# Side-chain swaps in a nanobody against a PRC-barrel protein

A surface that mixes leucines with charged side chains and exposed backbone poses a chemical problem: a binder must cover the greasy parts without stranding polar groups away from water. The site studied here, on a PRC-barrel domain containing protein from an unclassified Jatrophihabitans, offered that mix across a helix, a strand and nearby loops. All structures and binding effects were computed with a model, and none was measured.

Target sequence: MDAADLTCELIGRDVLDAAGQRLGRVDSLYRDFDTPDLAFAAVAMIRRGWRRLVFVPLAGATLGEASVMLRCGALLARRAPQVRPGCGLPVEREADLYRHYDIAYRPRERGAARLLTVGQGKHRR

Starting nanobody: QVQLVESGGGLVQAGGSLRLSCAASGSTFRILQMGWYRQAPGKQRELVAAILIGVPPNYADSVKGRFTLSRDNAKNTVYLQMNSLKPEDTAVYYCNVESRRTYWGQGTQVTVSS

Structure prediction before any mutation:
């Protein structure tokens, strides 16, 4: 499976939690270094009046009409690590992200990022 | 036009097994998700299992550990192996395909007798 093929279809879709509550839109997609699978999406939303990217897991996600439905709930997602638009997730924040979702984390050698960007929105047009 | 051919439903005793299949044909765009939903009388349609390409499979909690979804990408076919069936699994099972549009099969009845 080629994760790059999915970027055209997932970027910009509305993101819903497990109960159908809207969180925001897919901004960018990430895979874990050890797998070809998509691991996380950065979801664009407004937090306290500011634009933020909130990272959410894609394990168990499904597509619906014009949407991506997550397996996790909105409350958990809204408390996840977040960054400003245009900033990737710093390597030192990866362990916190994985721990937040109770996912095992193995640091890479030499402090290399485990999360690799697969695709992002066309906001630099 | 995507065409969906479903098979494998029927009547089975509790504790038994069934295998559903759904073959998709006629798509001019890549099929992104294949899976199964079900609807029991008087209830809303609910997800059973789905594979979104590039993402680990999603299973409803009520079927996790008993049902296994697999996908043959070369044949655009998805299979649902249903083990340890319970009367609560009785429903019409619908194949779901997501591409540029949402497609549904005609449904196949699964009835689990106690």
């Amino acid at each position: 499976m080629d994760a790059a093929d999915l970027t055209c279809e997932l970027i910009g879709r509305d993101v819903l939690d497990a109960a159908g509550q809207r969180l925001g839109r897919v901004d960018s997609l990430y895979r874990d270094f050890d797998t070809p699978d998509l691991a996380f999406a950065a979801v664009a939303m407004i937090r306290r009046g500011w634009r933020r990217l909130v990272f959410v897991p894609l394990a168990g996600a499904t597509l619906g009409e014009a949407s991506v439905m997550l397996r996790c709930g909105a409350l958990l997602a809204r408390r996840a690590p977040q960054v400003r638009p245009g900033c990737g997730l710093p390597v030192e924040r990866e362990a916190d992200l994985y721990r937040h979702y109770d996912i095992a984390y193995r640091p890479r050698e030499r402090g290399a990022a485990r999360l690799l960007t697969v695709g992002q929105g066309k906001h630099r047009r | 036009q995507v065409q969906l051919v479903e098979s494998g439903g029927g009547l089975v005793q509790a504790g038994g097994s069934l295998r559903l299949s759904c073959a998709a044909s006629g798509s001019t765009f890549r099929i992104l998700q294949m899976g199964w939903y079900r609807q029991a009388p008087g209830k809303q349609r609910e997800l059973v299992a789905a594979i979104l390409i590039g993402v680990p499979p999603n299973y409803a909690d009520s079927v996790k550990g008993r049902f296994t979804l697999s996908r043959d990408n070369a044949k655009n076919t998805v299979y649902l192996q249903m083990n340890s069936l319970k009367p609560e699994d009785t429903a019409v099972y619908y194949c779901n395909v997501e591409s540029r549009r949402t497609y549904w099969g005609q449904g196949t009845q699964v009835t689990v007798s106690s």

Residues are numbered sequentially along each chain, without an antibody numbering scheme. Each mutant was built from and compared with the reference, meaning the best design up to that point, initially the starting nanobody.

## Q33→L

The binder's Q33, in CDR1, lay against target strand residues T62 and L63 and hydrogen-bonded to the L63 backbone. With leucine there, predicted affinity was far lower, and the model could not place the nanobody reliably. Leucine cannot make that hydrogen bond, so it may have left a backbone group without a partner.

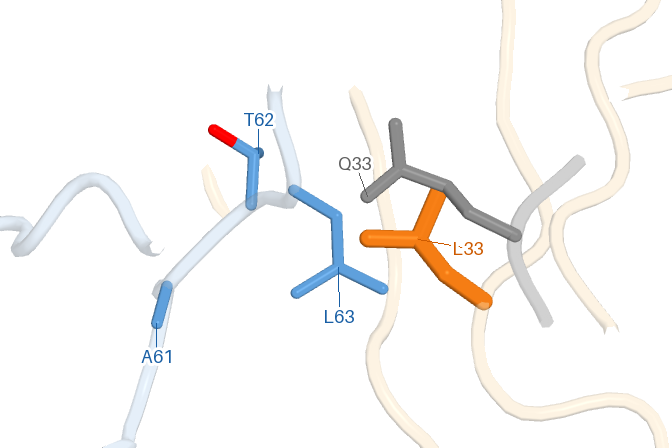
Q33→L beside target T62 and L63, with the old side chain gray, the new one orange and target residues blue. The close-ups each come from a single predicted structure, whose polar contacts are dashed; a bond that most other predictions lack is treated as absent in the text.

## R30→Y/I53→A

In CDR1, R30 formed a salt bridge with target D5, while I53 in CDR2 rested on target M1 and L6. The double mutant was a poorer predicted binder. Y30 met target M1 and E9, hydrogen-bonding to the latter, and binder L52 picked up target A61, but A53 only grazed L6. Lost nonpolar packing may have outweighed the new contacts, though neither swap was tested alone.

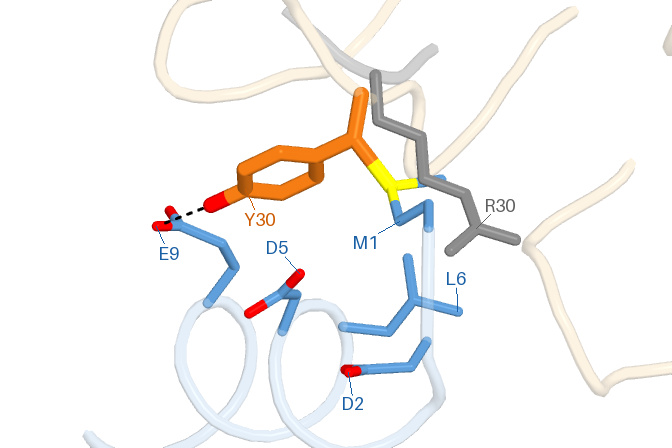
The R30→Y swap near target M1, D5, L6 and E9.

## E98→V

E98, in CDR3, leaned on target L63. Valine left predicted binding essentially unchanged, and the reference was kept. V98 touched the same leucine, suggesting that this contact did not need a charge.

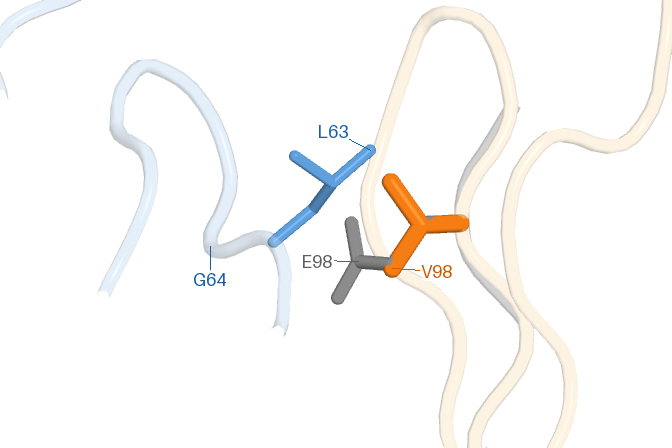
E98→V next to target L63 and G64.

## L32→I/L52→I

Both binder leucines touched target L63, and L32 also reached target E9. This mutant came out far behind in the prediction, with no dependable binding pose. Isoleucine is similarly greasy but branches closer to the backbone, so shape may have mattered at one or both positions.

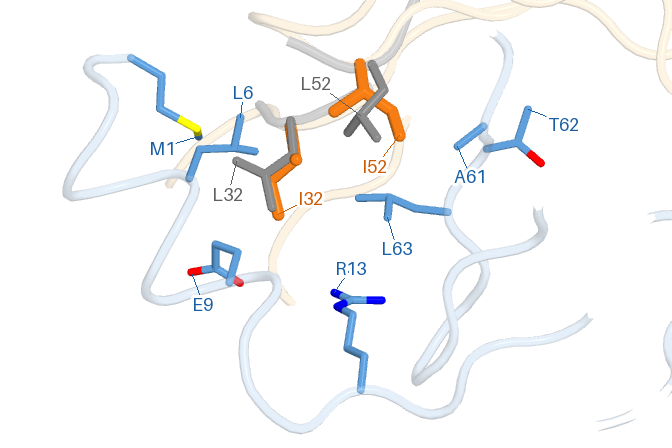
L32→I/L52→I among target E9, A61, T62 and L63.

## Q33→E

This swap kept the outline of Q33, the hydrogen-bond partner of the target's L63 backbone, but made its amide a carboxylate. It was predicted to diminish binding sharply, and no credible complex emerged. Charged glutamate cannot donate a hydrogen bond and is costly to bury. Like the leucine result, this pointed to a need for the neutral amide.

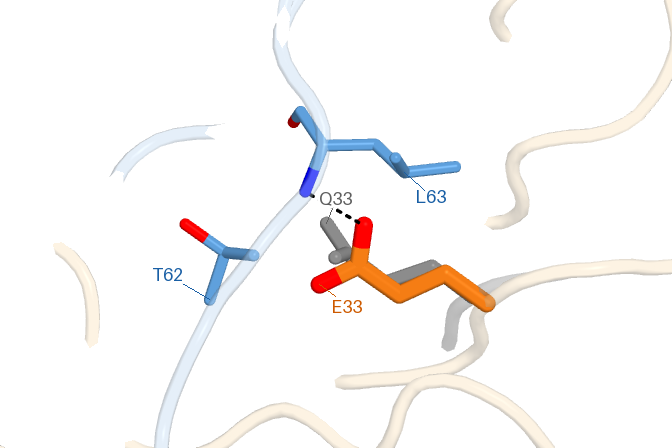
Q33→E beside target T62 and L63.

## Q33→N/P57→E

Here Q33, which sat on target T62 and L63, was shortened by one carbon, and P57, a CDR2 residue without a steady target contact, became glutamate. The mutant was predicted to bind much more weakly, and its placement was uncertain. Asparagine may have fallen short of the target backbone, but losing the rigid proline could also have unsettled the loop.

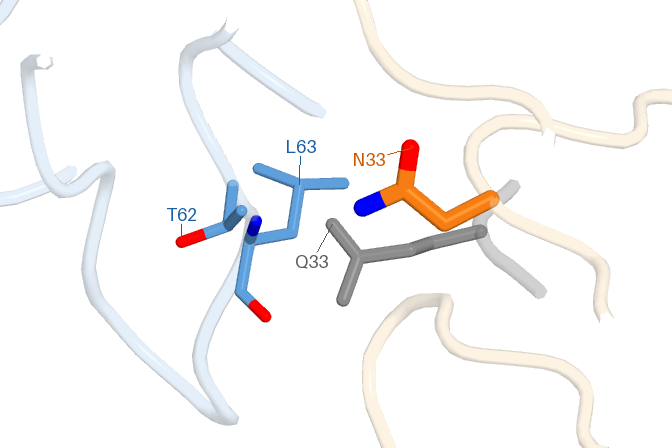
The Q33→N swap beside target T62 and L63.

## N58→D

N58, in CDR2, touched target G60 and T62 and hydrogen-bonded to both the G60 backbone and target R71. Aspartate gave far lower predicted affinity and no trustworthy pose. Although an acid might seem a natural partner for arginine, it probably could not replace asparagine as a donor to the backbone.

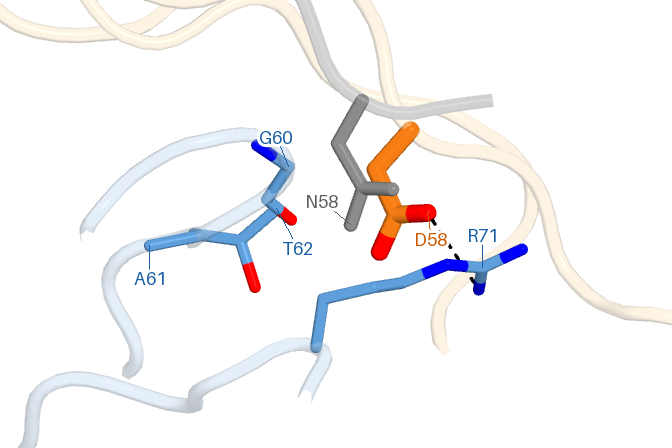
N58→D near target G60, T62 and R71.

## T102→L

T102, in CDR3, only brushed target E65. The leucine mutant came out about level in the prediction and was not carried forward. L102 settled against target G64 and E65, and binder E98 gained a salt bridge to target R13. However, I53 lost contact with target L6 and N58 with target T62, so gains and losses may have cancelled.

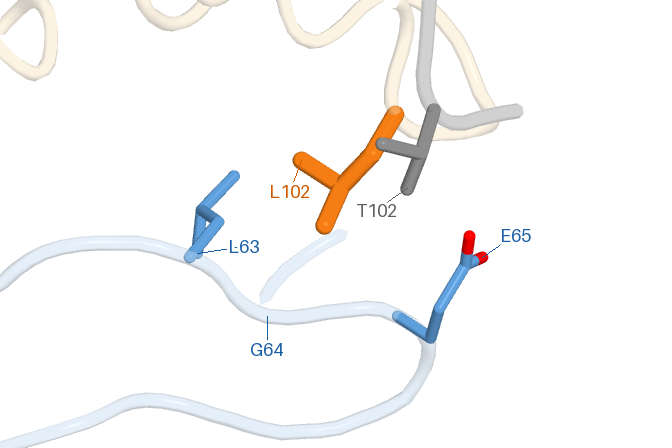
T102→L by target G64 and E65.

## R30→F

This swap exchanged R30, the salt-bridge partner of target D5, for an aromatic ring. It was predicted to boost binding, and the mutant became the reference. F30 lay against L6 and E9 on the target helix. Elsewhere, L52 gained target A61 and I53 let go of target M1. Covering the helix with a broad nonpolar face was probably worth more than a salt bridge that had to compete with water.

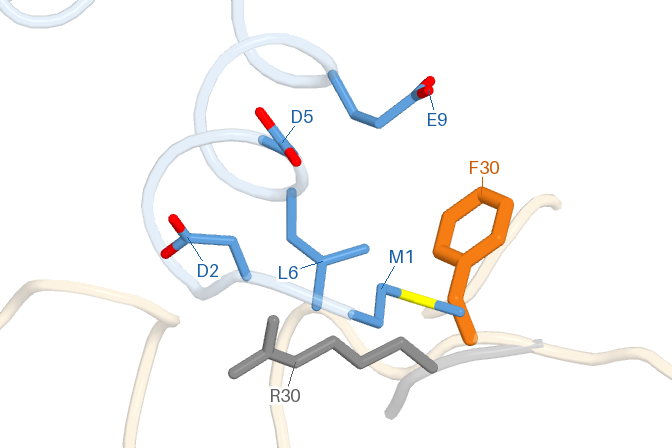
R30→F near target D5, L6 and E9.

## I31→F

The neighboring binder residue, I31, had no steady contact with the target. Phenylalanine there made a much poorer predicted binder. F31 had no steady contact either, so the contacts did not explain the drop. The larger side chain may have disturbed the shape of CDR1.

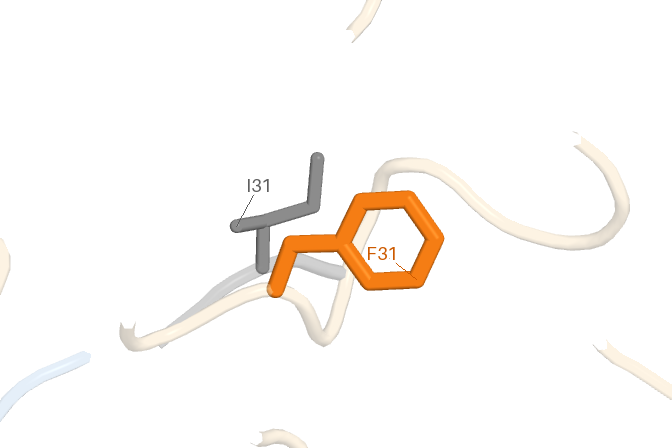
I31→F, with no target residue close enough to be drawn.

## L52→W/Y59→I

In the reference, L52 nestled against target A61 and L63, while Y59 made only glancing contact with target R71. Predicted affinity fell steeply when both were swapped, and the model found no convincing arrangement. Tryptophan may have been too bulky for the leucine's space, although the loss of the tyrosine could have contributed.

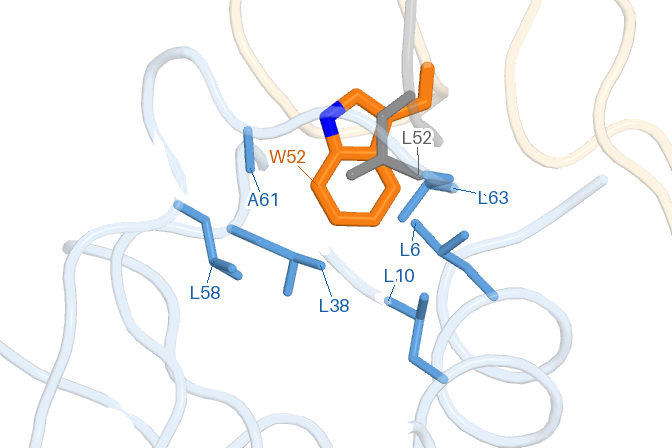
The L52→W swap among target L6, L10, L38, L58, A61 and L63.

## F30→R/E98→Q

F30, which covered target L6 and E9, reverted to arginine, while E98, on target L63, lost its charge. The pair came out far behind in the prediction. R30 regained its salt bridge to target D5 and touched M1, and Q98 stayed on L63. Binder V55 gained target A59, while L47 lost target T62. Given the earlier single swap at position 30, removing the ring probably explained part of the drop, but the share due to Q98 remained unknown.

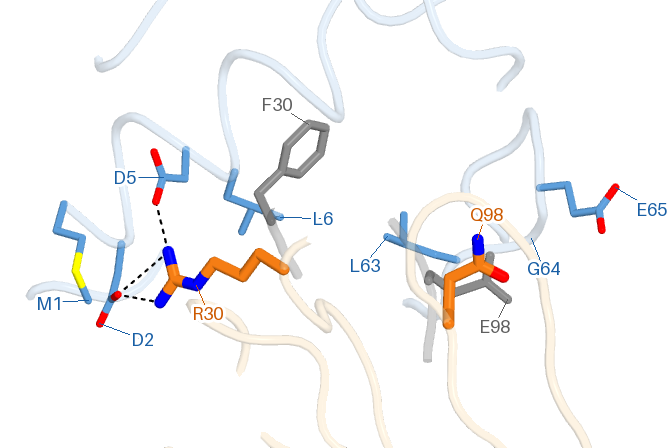
F30→R/E98→Q with target M1, D5, L6 and L63.

## F30→L/L52→N

These swaps put a smaller hydrophobe in place of F30, on target L6 and E9, and a polar amide in place of L52, on target A61 and L63. The mutant was predicted to bind far more weakly and could not be positioned with confidence. Reduced coverage of the helix, a polar group in a greasy spot, or both could have been responsible.

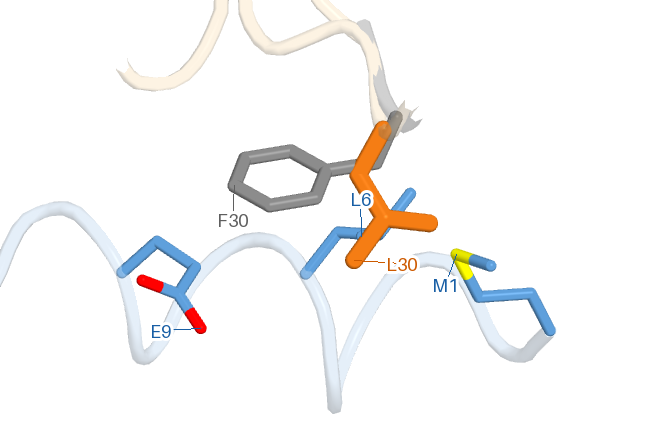
The F30→L swap, laid onto the reference pose, near target M1, L6 and E9.

## F30→V

Valine alone replaced the ring that lay on target L6 and E9. Predicted affinity was much lower. V30 touched only target M1, and binder V55 lost its contact with target L38. Being nonpolar was apparently not enough at position 30: the side chain probably also needed the size to span the helix surface.

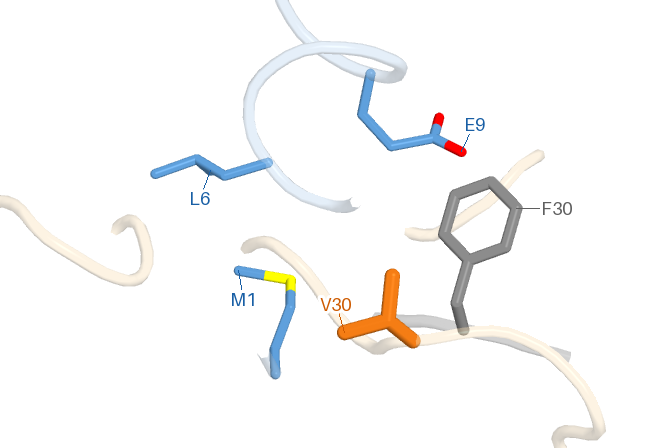
F30→V near target M1, L6 and E9.

## A50→G/I53→V

Each swap removed one carbon from CDR2, where A50 barely reached target T62 and I53 rested on target L6 and T7. Together they were predicted to diminish binding greatly, leaving no reliable pose. Thinner packing on the helix or a looser binder backbone was plausible, but this mutant could not separate the two.

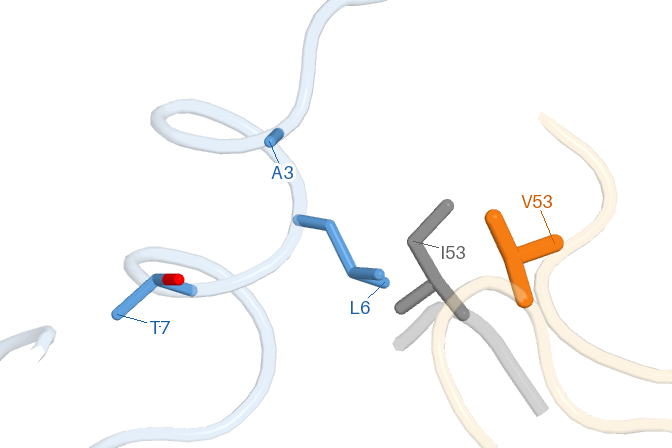
The I53→V swap beside target A3, L6 and T7.

## A50→G

This time A50, with its faint contact to target T62, was changed alone. The mutant was again a far poorer predicted binder without a well-defined pose, so glycine was sufficient for a large loss and the effect of I53→V stayed unresolved. So light a contact hardly explained the result. Alanine may instead have steadied the base of CDR2, which glycine would make more flexible.

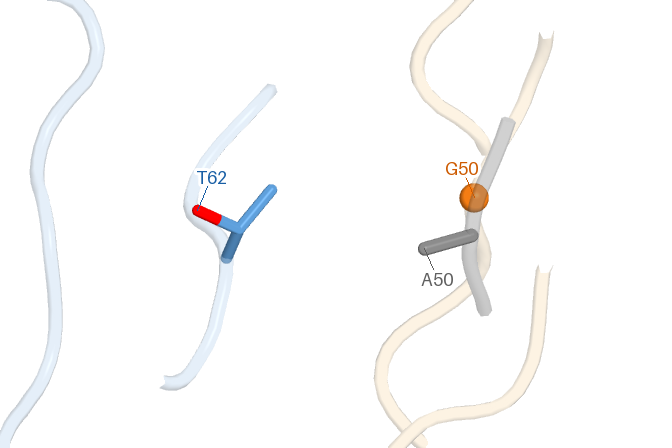
A50→G next to target T62.

## N58→S/T102→S

Two binder residues became serine: N58, which hydrogen-bonded to the target's G60 backbone and R71 and touched T62, and T102, which skimmed target E65. The mutant was predicted to bind more tightly and became the reference. S58 kept its contact and hydrogen bond with G60 but gave up R71 and T62, while S102 still only skimmed E65. Target T62 gained binder L52 as a neighbor and lost binder L47. Unlike aspartate, serine can donate a hydrogen bond, and its small size may have let CDR2 settle closer. Neither swap was isolated, so the gain belonged to the pair.

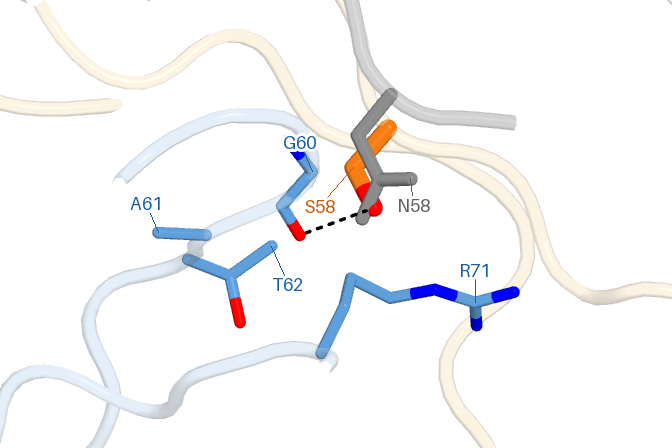
The N58→S swap near target G60, T62 and R71.

## The resulting design

The best design carried R30→F/N58→S/T102→S. Its predicted affinity was far higher than that of the starting nanobody, though the modelled interface was only moderately confident.

Final nanobody: QVQLVESGGGLVQAGGSLRLSCAASGSTFFILQMGWYRQAPGKQRELVAAILIGVPPSYADSVKGRFTLSRDNAKNTVYLQMNSLKPEDTAVYYCNVESRRSYWGQGTQVTVSS

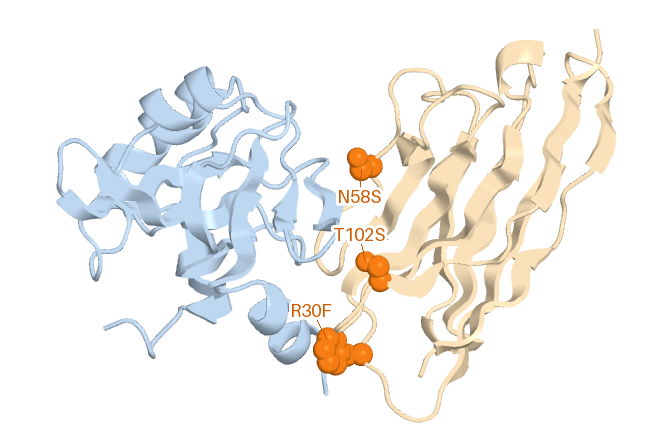
The whole final complex, with the target pale blue, the binder pale orange and the side chains that differ from the start shown as orange spheres.

## What this target wants from a binder

On the target helix, the predictions favored a broad nonpolar side chain at binder position 30, with phenylalanine over L6 and E9 preferred to arginine or valine. Binder I53 covered target L6 and T7 alongside it. Around target L63, they favored keeping the leucines at binder positions 32 and 52, although these were only changed in double mutants.

Along the target backbone, the predictions favored neutral side chains able to donate hydrogen bonds: glutamine at binder position 33 for L63, and asparagine or serine at 58 for G60. The model also showed a backbone hydrogen bond from binder G54 to target L38 and a salt bridge from binder D61 to target R71, neither of which was probed directly.

Binder positions 98 and 102 tolerated valine and leucine, respectively, with no predicted gain. The predictions argued against acids at 33 or 58, leucine at 33, phenylalanine at 31 and glycine at 50. Those last two positions had little or no contact with the target, yet the predictions favored leaving them as isoleucine and alanine, probably to preserve the shape of the binding loops.